# Fitting a minibinder to a bacterial SET domain

The target is a SET domain-containing protein from Bacteroidota. The surface the binder covers runs from a short helix and its adjoining loop, across several strands rich in aromatic residues, to a long helix near the C-terminus. The binder has 75 residues in three helices, with a long acidic loop between the second and third.

Target sequence: MTIKPQYLEIKTSQLPGAGLGLFTRVFIPSGSLVIEYKGVVTTWEAVRDQIHNDYIYYLSSRHVIDAGPTPKALARYANDAKGIKQVPGINNNCIFKKLNGRIYIKARVDILPGSELFVSYGKQYWDTARNNAEIEKRRKEEEVREAARRQVEEEEKDKH

Starting binder: DEARREFRDLLRKLRSSGVSSSDIEDLKRRFERVVRAADDDDDDDDDDDDDRAPSFPYIVQLFNLGERLAEEAAR

The predicted pose of the binder on its target:
């Protein structure tokens, strides 16, 4: 079955700037289910407008796992070693696995006690996140230009 | 299926806002990948190929990207 929560722990991630990470206190054999990705079970309609919720696991329109309101759920703390900042020698050792309508973190290799658990979120997840950040940056730059343009127009009206 | 319907509505908005065909096709491909992965049952073994790796579903981020593209194009 899965690893008991008492054998897992939350502490500062080895990845710079990643905040908290999920660690194991025990050996985990390759292929083992580590922990279920738990959260509030809800629907796509309930979460579709939550653009800042990074903890939404979509299974179908009627089956969404939202770990945003469940900060005590451990699986949400597993980071992606290939995400924002990559560190040589730190690699993903887990994958997400759907089993019987539930989502688990599964060990892909043998994992030694004391190790941080890293799970791949996938290239497309990070590409999408970067694209969103790029568009938001362009939007902010345009807002600055528009505000400056409006100020110049107001100053010209005051001279007339 | 509600997500699929909403995505079709998003595609119509992208086209009417003037978003490029290449951006629209990219969004379609990413959406189908998310939905296909969500429909699969237990078969997402990873063989170290990043293009084929199981991934955290990014459906909310994808809709957010589409809306932002449409807003940018409409300006």
């Amino acid at each position: 079955m899965t690893i008991k929560p008492q054998y897992l722990e939350i502490k500062t991630s080895q990845l710079p700037g990643a905040g908290l990470g999920l660690f194991t206190r025990v050996f985990i054999p390759s292929g083992s289910l580590v922990i279920e990705y738990k959260g509030v079970v809800t629907t796509w309609e309930a979460v579709r407008d939550q653009i800042h919720n990074d903890y939404i696991y979509y299974l179908s329109s009627r089956h969404v796992i939202d770990a945003g309101p469940t900060p005590k759920a451990l699986a949400r703390y597993a980071n992606d070693a290939k995400g924002i900042k990559q560190v040589p020698g730190i690699n993903n050792n887990c994958i997400f696995k759907k089993l019987n309508g539930r989502i688990y973190i599964k060990a892909r290799v043998d994992i030694l006690p004391g190790s941080e658990l890293f799970v791949s979120y996938g290239k497309q997840y990070w590409d999408t996140a970067r694209n969103n950040a790029e568009i938001e940056k362009r939007r902010k730059e345009e807002e600055v230009r528009e505000a400056a343009r409006r100020q110049v127009e107001e100053e010209e009206k005051d001279k007339h | 299926d509600e997500a699929r319907r909403e995505f079709r509505d998003l595609l119509r908005k992208l086209r009417s806002s003037g978003v490029s065909s290449s951006d629209i096709e990219d969004l379609k491909r990413r959406f189908e990948r998310v939905v296909r992965a969500a429909d699969d049952d237990d078969d997402d073994d990873d063989d170290d190929d990043d293009d084929r790796a199981p991934s955290f579903p990014y459906i909310v981020q994808l809709f957010n990207l589409g809306e932002r593209l449409a807003e940018e194009a409409a300006r």

All structures here are computed, and the effect of each change is inferred from those models rather than measured. Each variant is made from the current lead, the best design so far, and compared with it. Changes always refer to the binder.

## The long loop and the third helix

The first variant is D50E/V60M. In the binder's long loop, Asp50 only grazes target Lys123, while Val60, in the third helix, rests against target Trp44 and Ile56. Introducing the pair raises predicted affinity, and this variant becomes the current lead. Glu50 lies against target Ser120, and Met60 keeps Trp44 while reaching target Arg48, Gln50 and Ile51. Binder Gln61 also gains contacts along the target's long helix. Both longer side chains plausibly bridge gaps, but their contributions cannot be separated.

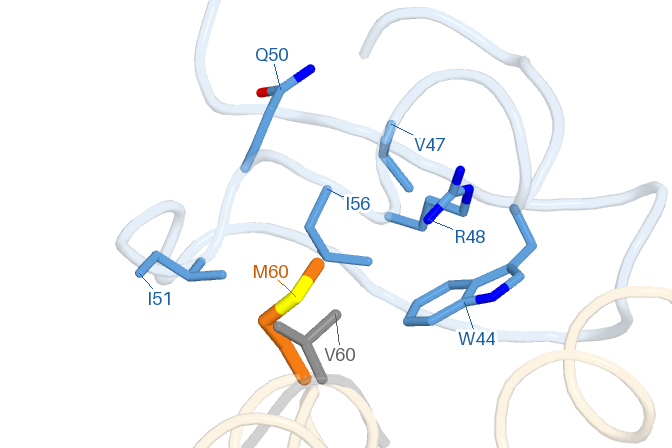
V60M near target Trp44, Arg48, Gln50 and Ile51, with the old side chain gray, the new one orange and the target's residues blue. Dashes in these pictures mark polar contacts in a single prediction; the text counts only contacts that most of the models share.

P57K replaces a loop proline that sits against target Tyr57. With this change, affinity will probably decrease. The lysine adds contacts with target Tyr121 and Tyr125 and a hydrogen bond to the backbone of target Asp54, but binder Ser55 loses its backbone hydrogen bond to target Tyr57. Proline's rigidity may matter more here than extra reach.

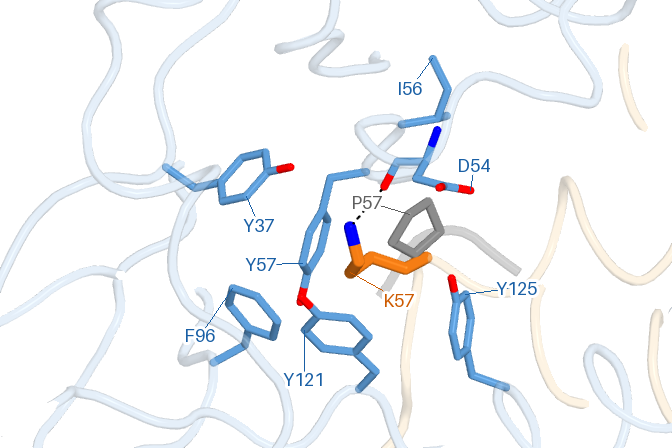
P57K among target Asp54, Tyr57, Tyr121 and Tyr125.

E6M/L65F alters two helices. Binder Glu6 forms a salt bridge with target Arg48, and binder Leu65 lies against target Asn131 and Asn132. Introducing both is expected to lower binding sharply, and the model finds no reliable placement for the binder. Losing the charge pair or crowding the target's helix with a ring could each be responsible.

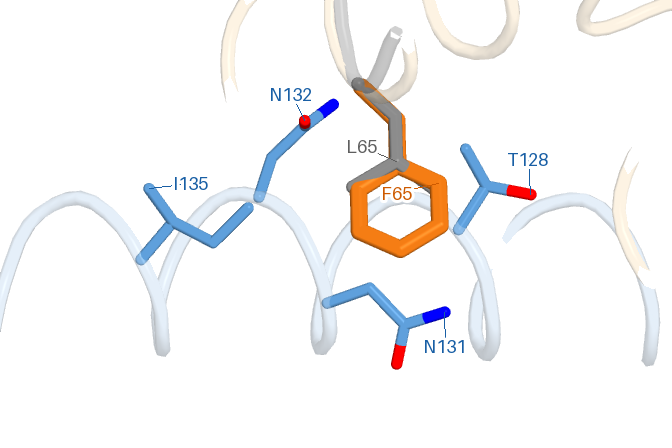
L65F beside target Thr128, Asn131, Asn132 and Ile135.

M60P removes the methionine that spans target Trp44, Arg48, Gln50 and Ile51. Benchmarked against the current lead, it ranks far lower for predicted binding, with no dependable docked structure. Proline lacks both methionine's reach and a backbone NH, so it may leave a gap and disturb the start of the third helix.

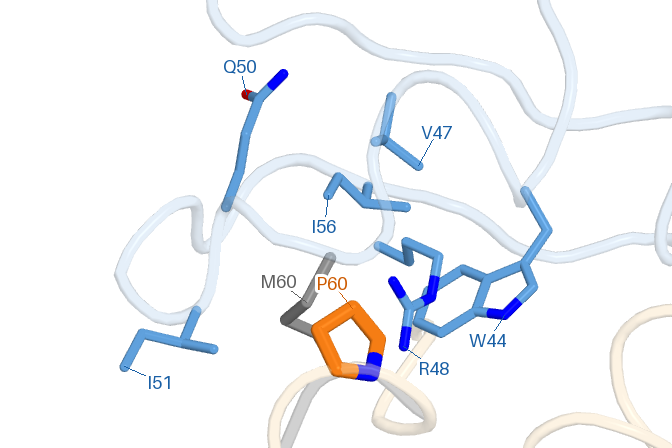
M60P facing target Trp44, Arg48, Gln50 and Ile51.

In D45E/Q61Y, binder Asp45 has only a glancing contact with target Lys97, whereas binder Gln61 nestles against target Tyr125, Thr128 and Ala129 and shares a backbone hydrogen bond with Asn132. The pair greatly lowers modelled affinity and leaves the binder's position uncertain. A tyrosine may be too bulky for that space, though neither change is tested alone.

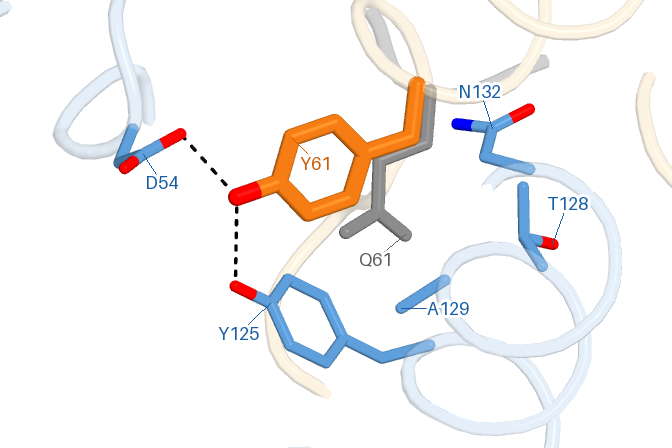
Q61Y beside target Tyr125, Thr128, Ala129 and Asn132.

F56I changes a loop residue whose ring touches target Tyr37, Tyr57, Phe96, Tyr121 and Tyr125, and whose backbone hydrogen-bonds to that of Tyr121. With isoleucine here, affinity will probably fall steeply. No convincing complex emerges. Isoleucine branches close to the backbone, which might hinder the loop from settling among these rings.

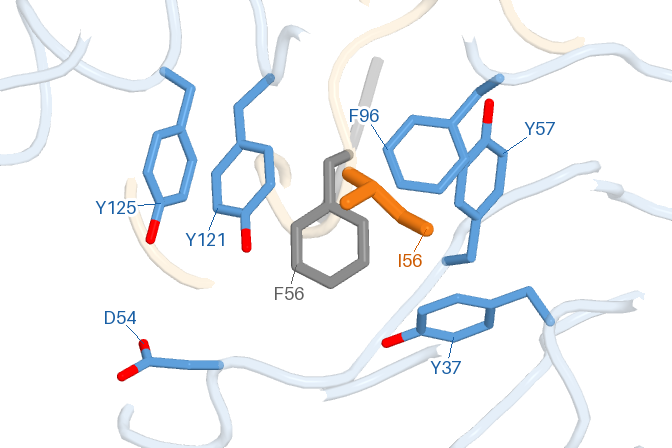
F56I among target Tyr37, Tyr57, Phe96, Tyr121 and Tyr125.

R33H/P57V combines a change in the second helix, where Arg33 touches target Gln124, with another replacement of the proline against target Tyr57. Introducing them is predicted to weaken binding. His33 keeps its contact and Val57 adds target Tyr125, but binder Ser55 and Phe56 lose their backbone hydrogen bonds to the target. As with P57K, removing proline seems to unsettle the loop, although the histidine may contribute.

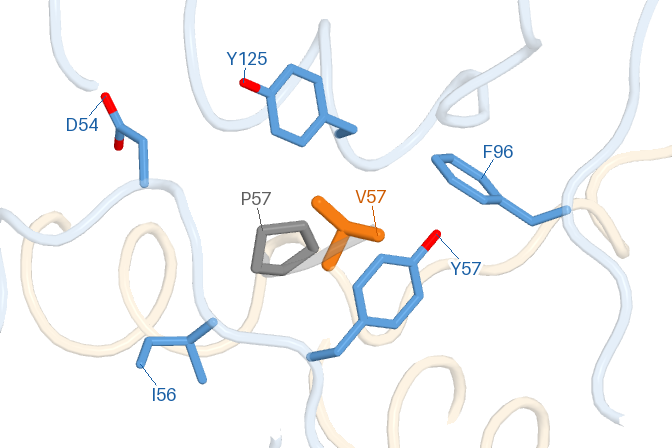
P57V near target Tyr57, Phe96 and Tyr125.

## The edges of the interface

E71M falls late in the third helix, where Glu71 has no stable target contact in the current lead. The variant ranks lower for predicted binding. Methionine finds no lasting partner either, and distant binder Glu2 loses its backbone hydrogen bond to target Ser61. Local contacts do not explain the result, though a negative charge may suit nearby target Arg139, its partner in the starting design.

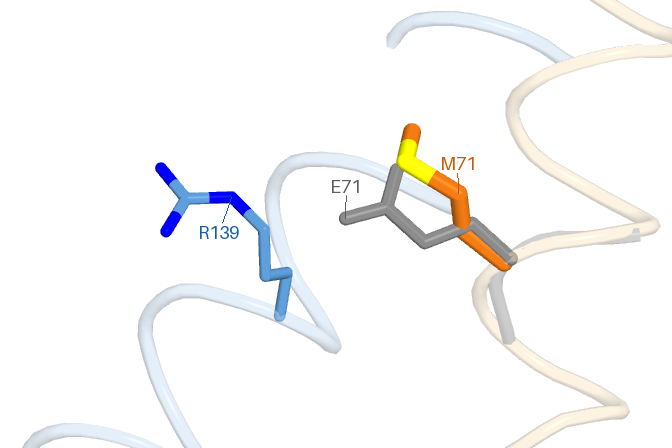
E71M near target Arg139.

E2R reverses a charge in the first helix. Glu2 has that backbone hydrogen bond to target Ser61 but sits close to the like charge of target Glu45. Introducing the arginine lowers computed affinity. It does form a salt bridge with Glu45 and touch target Trp44, yet binder Ala3 loses its hydrogen bond to Ser61, and binder Glu50 leaves target Ser120. The new charge pair apparently fails to repay those losses.

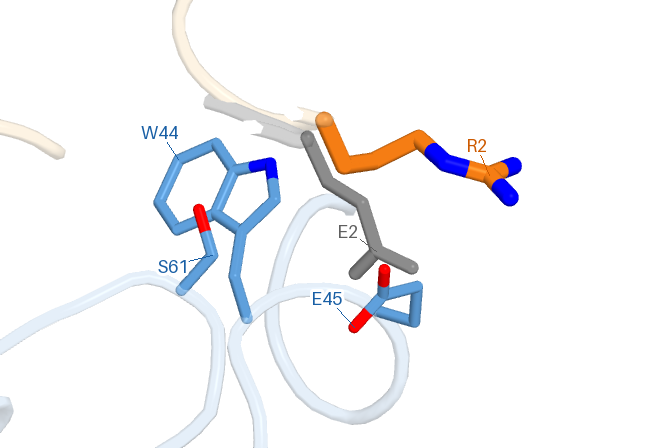
E2R beside target Trp44, Glu45 and Ser61.

## The target's strands and the Trp44 patch

P54V replaces the long loop's other proline, which rests on target Phe96. With valine, affinity will probably drop a long way. Val54 keeps the contact and adds a hydrogen bond between its backbone and Phe96's, but hydrogen bonds to target Ser61, Lys98 and Ile51 disappear elsewhere. This proline, too, may help shape a loop that positions the rest of the binder.

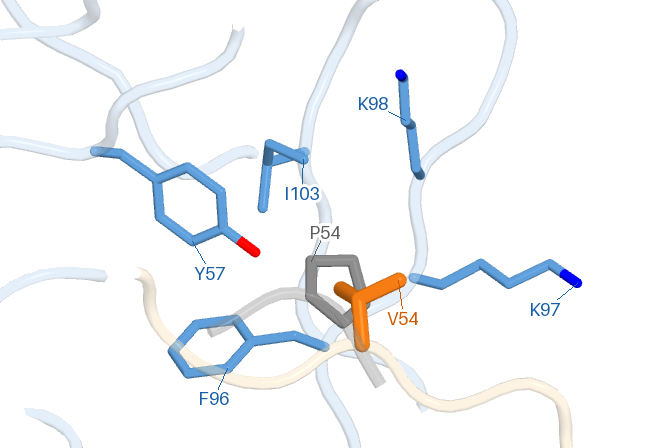
P54V beside target Phe96, Lys97 and Lys98.

E50Q neutralizes the loop glutamate that lies against target Ser120. Introducing it is expected to reduce binding severely, and the binder no longer docks with confidence. Glutamine is almost the same size, which points to charge. Size may count as well, since the shorter aspartate barely reached the target.

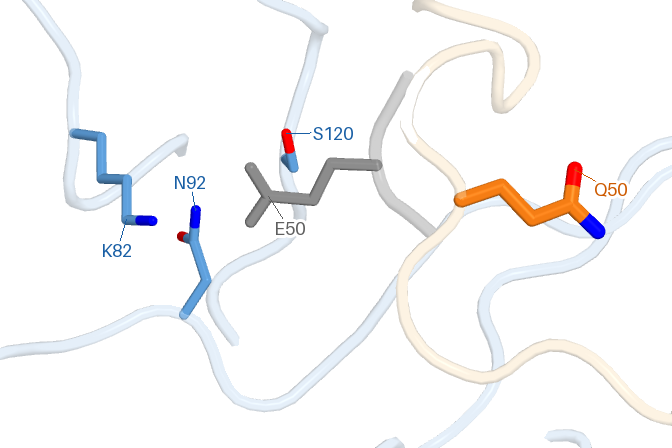
E50Q laid onto the earlier design's pose, near target Lys82, Asn92 and Ser120.

M60F/L69E changes two hydrophobic residues of the third helix: Met60, on the patch around target Trp44, and Leu69, against target Ile135. Compared with the current lead, it ranks far lower for predicted binding and yields no trustworthy arrangement. A rigid ring may fit worse than flexible methionine, and glutamate is a poor partner for isoleucine. Either could account for the loss.

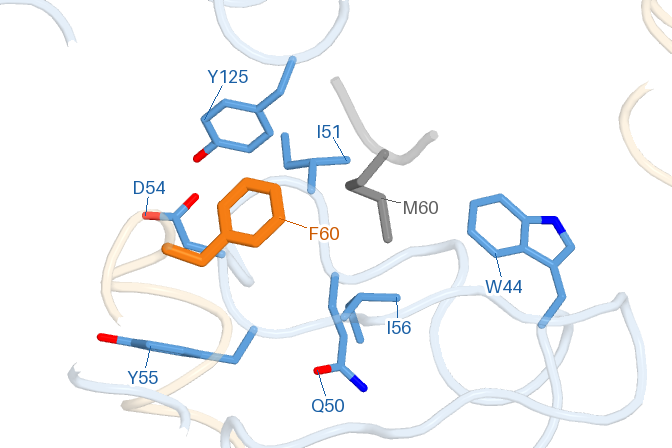
M60F laid onto the earlier design's pose, near target Trp44, Gln50, Ile51 and Ile56.

F56G removes the whole side chain that sits among target Tyr37, Tyr57, Phe96, Tyr121 and Tyr125. Introducing it into this lead greatly lowers predicted affinity, leaving no well-defined complex. Glycine gives up packing and loosens the backbone, which this version of the binder may be unable to absorb.

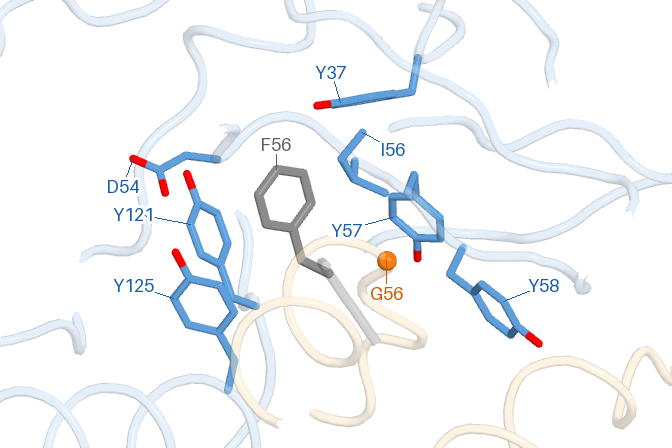
F56G laid onto the earlier design's pose, among target Tyr37, Tyr57, Tyr121 and Tyr125.

N64E changes a third-helix asparagine that touches target Ile51 and hydrogen-bonds to its backbone. With glutamate, affinity will probably increase, and this variant becomes the current lead, retaining Glu50 and Met60. Glu64 contacts target Ile51, His52 and Asn132 and hydrogen-bonds to His52, while binder Met60 gains target Ile56. The longer side chain seems to link the target's loop and long helix, with a carboxylate that suits histidine.

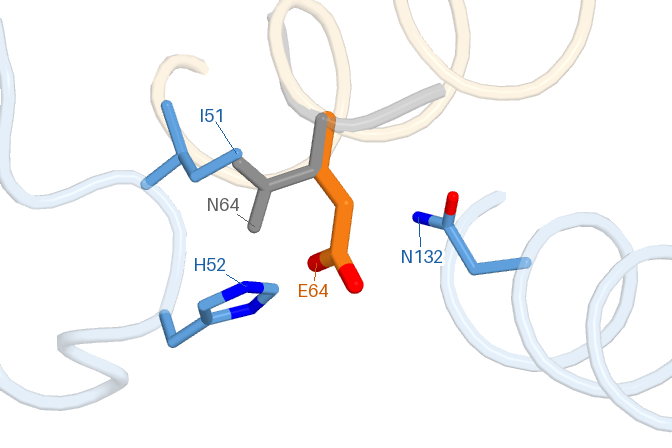
N64E among target Ile51, His52 and Asn132.

## The chain ends and the central contacts

R75Y alters the binder's last residue, which only brushes target Arg139 and Glu142. Introducing tyrosine is predicted to lower binding. It makes no persistent contact, and binder Glu64 loses its packing against target His52. How the terminus would cause that is unclear.

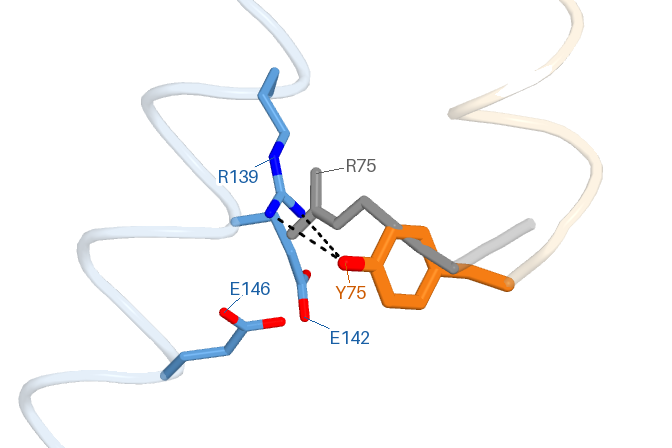
R75Y near target Arg139, Glu142 and Glu146.

M60R puts a charge where methionine now touches target Trp44, Arg48, Gln50, Ile51 and Ile56. Against the current lead, it ranks lower for modelled binding. Arginine forms a salt bridge with target Asp54 and hydrogen bonds to the backbones of target Ile51 and Asn53, but keeps only Ile51 as a packing partner. Binder Glu64 also loses packing against target Ile51 and His52. The polar bonds seem a poor exchange for broad, largely nonpolar contact.

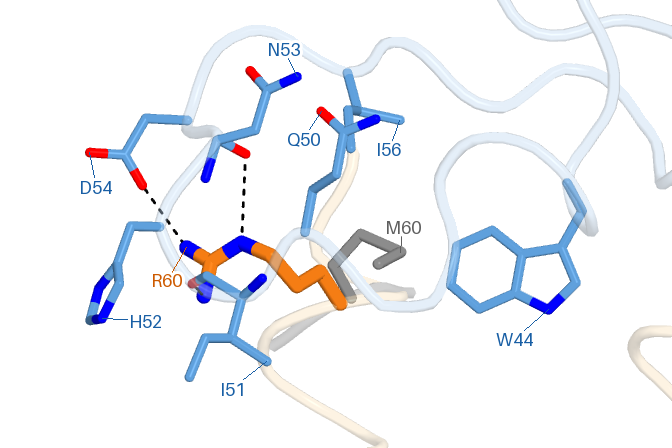
M60R among target Trp44, Ile51, Asn53 and Asp54.

D1E lengthens the binder's first residue, which shares a backbone hydrogen bond with target Ser61. Introducing it lowers computed affinity markedly. Glu1 scarcely reaches Ser61, so the shorter side chain may fit better, though one lost bond hardly explains so large a fall.

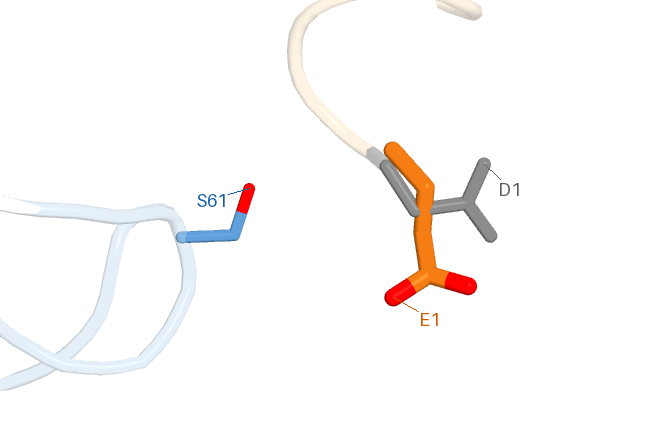
D1E beside target Ser61.

F63L/E64Q changes neighbours in the third helix. Phe63 rests on target Trp44, and Glu64 contacts target Ile51, His52 and Asn132. With both replaced, affinity will probably decrease sharply, and the model cannot place the binder reliably. The variant gives up an aromatic pairing and the charge beside His52 together, so neither can be singled out.

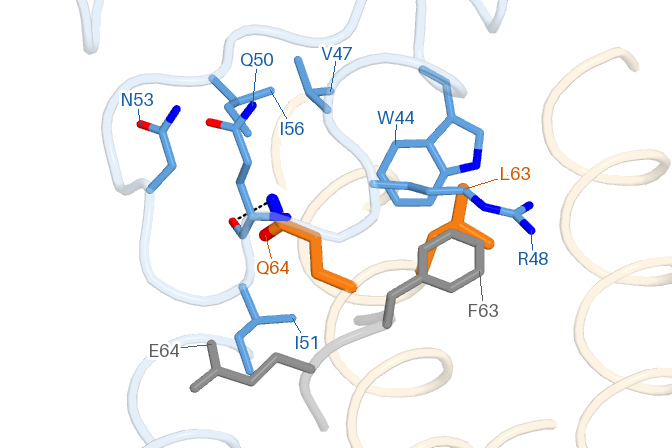
F63L/E64Q near target Trp44, Gln50, Ile51 and Asn53.

F56G is now made in the lead that carries Glu64. Here Phe56 touches target Tyr37, Tyr55, Ile56, Tyr57, Phe96, Tyr121 and Tyr125, and hydrogen-bonds to Tyr121 backbone to backbone. Introducing glycine is expected to raise binding, and this variant becomes the current lead. Gly56 keeps the hydrogen bond. In the second helix, binder Arg30 gains target Gln124 and Asp127, and binder Val34 gains target Tyr58, although binder Pro57 loses that same tyrosine.

Only N64E distinguishes this variant from the earlier F56G. Perhaps Glu64 holds the binder well enough that removing the ring lets it settle closer. The contacts do not establish this, and the reversal may partly reflect uncertainty in the prediction.

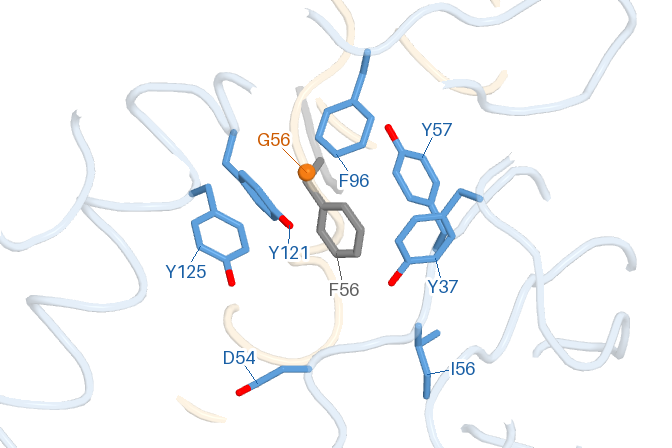
F56G among target Tyr37, Tyr57, Phe96, Tyr121 and Tyr125.

## The whole interface

The best design overall carries D50E/F56G/V60M/N64E. It ranks far above the starting binder for predicted binding, and its interface is modelled with confidence.

Final binder: DEARREFRDLLRKLRSSGVSSSDIEDLKRRFERVVRAADDDDDDDDDDDEDRAPSGPYIMQLFELGERLAEEAAR

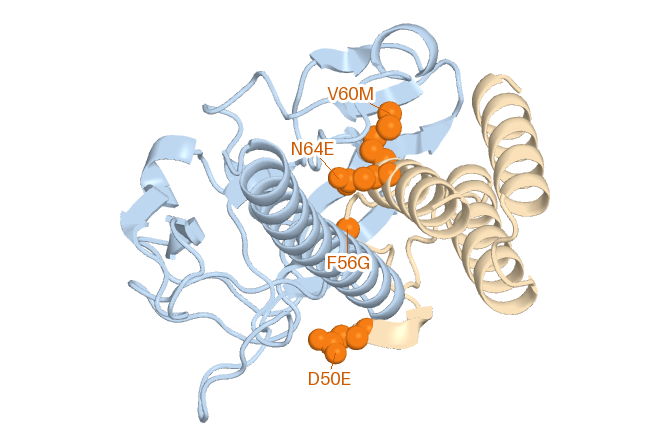
The final complex, with the target pale blue, the binder pale orange and the side chains that differ from the start as orange spheres.

The predictions favor a third helix that covers the patch around target Trp44 and Ile51 with a flexible, nonpolar methionine at binder position 60, and reaches target His52 with glutamate at 64. Binder Gln61, Phe63, Leu65 and Leu69 complete this face, while Glu6 pairs with target Arg48. These five are sensible to keep, although each was changed only alongside another residue.

In the long loop, the models prefer glutamate at binder position 50 and prolines at 54 and 57, against target Phe96 and Tyr57. Position 56 supplies a backbone hydrogen bond to target Tyr121. Glycine is favored there only with Glu64 present, and phenylalanine fares best without it. At the edges, the original Asp1, Glu2, Glu71 and Arg75 all outrank their replacements.

The predictions argue against proline or arginine at binder position 60, isoleucine at 56 and glutamine at 50. They also argue against gaining a salt bridge or hydrogen bond at the cost of existing packing and backbone contacts.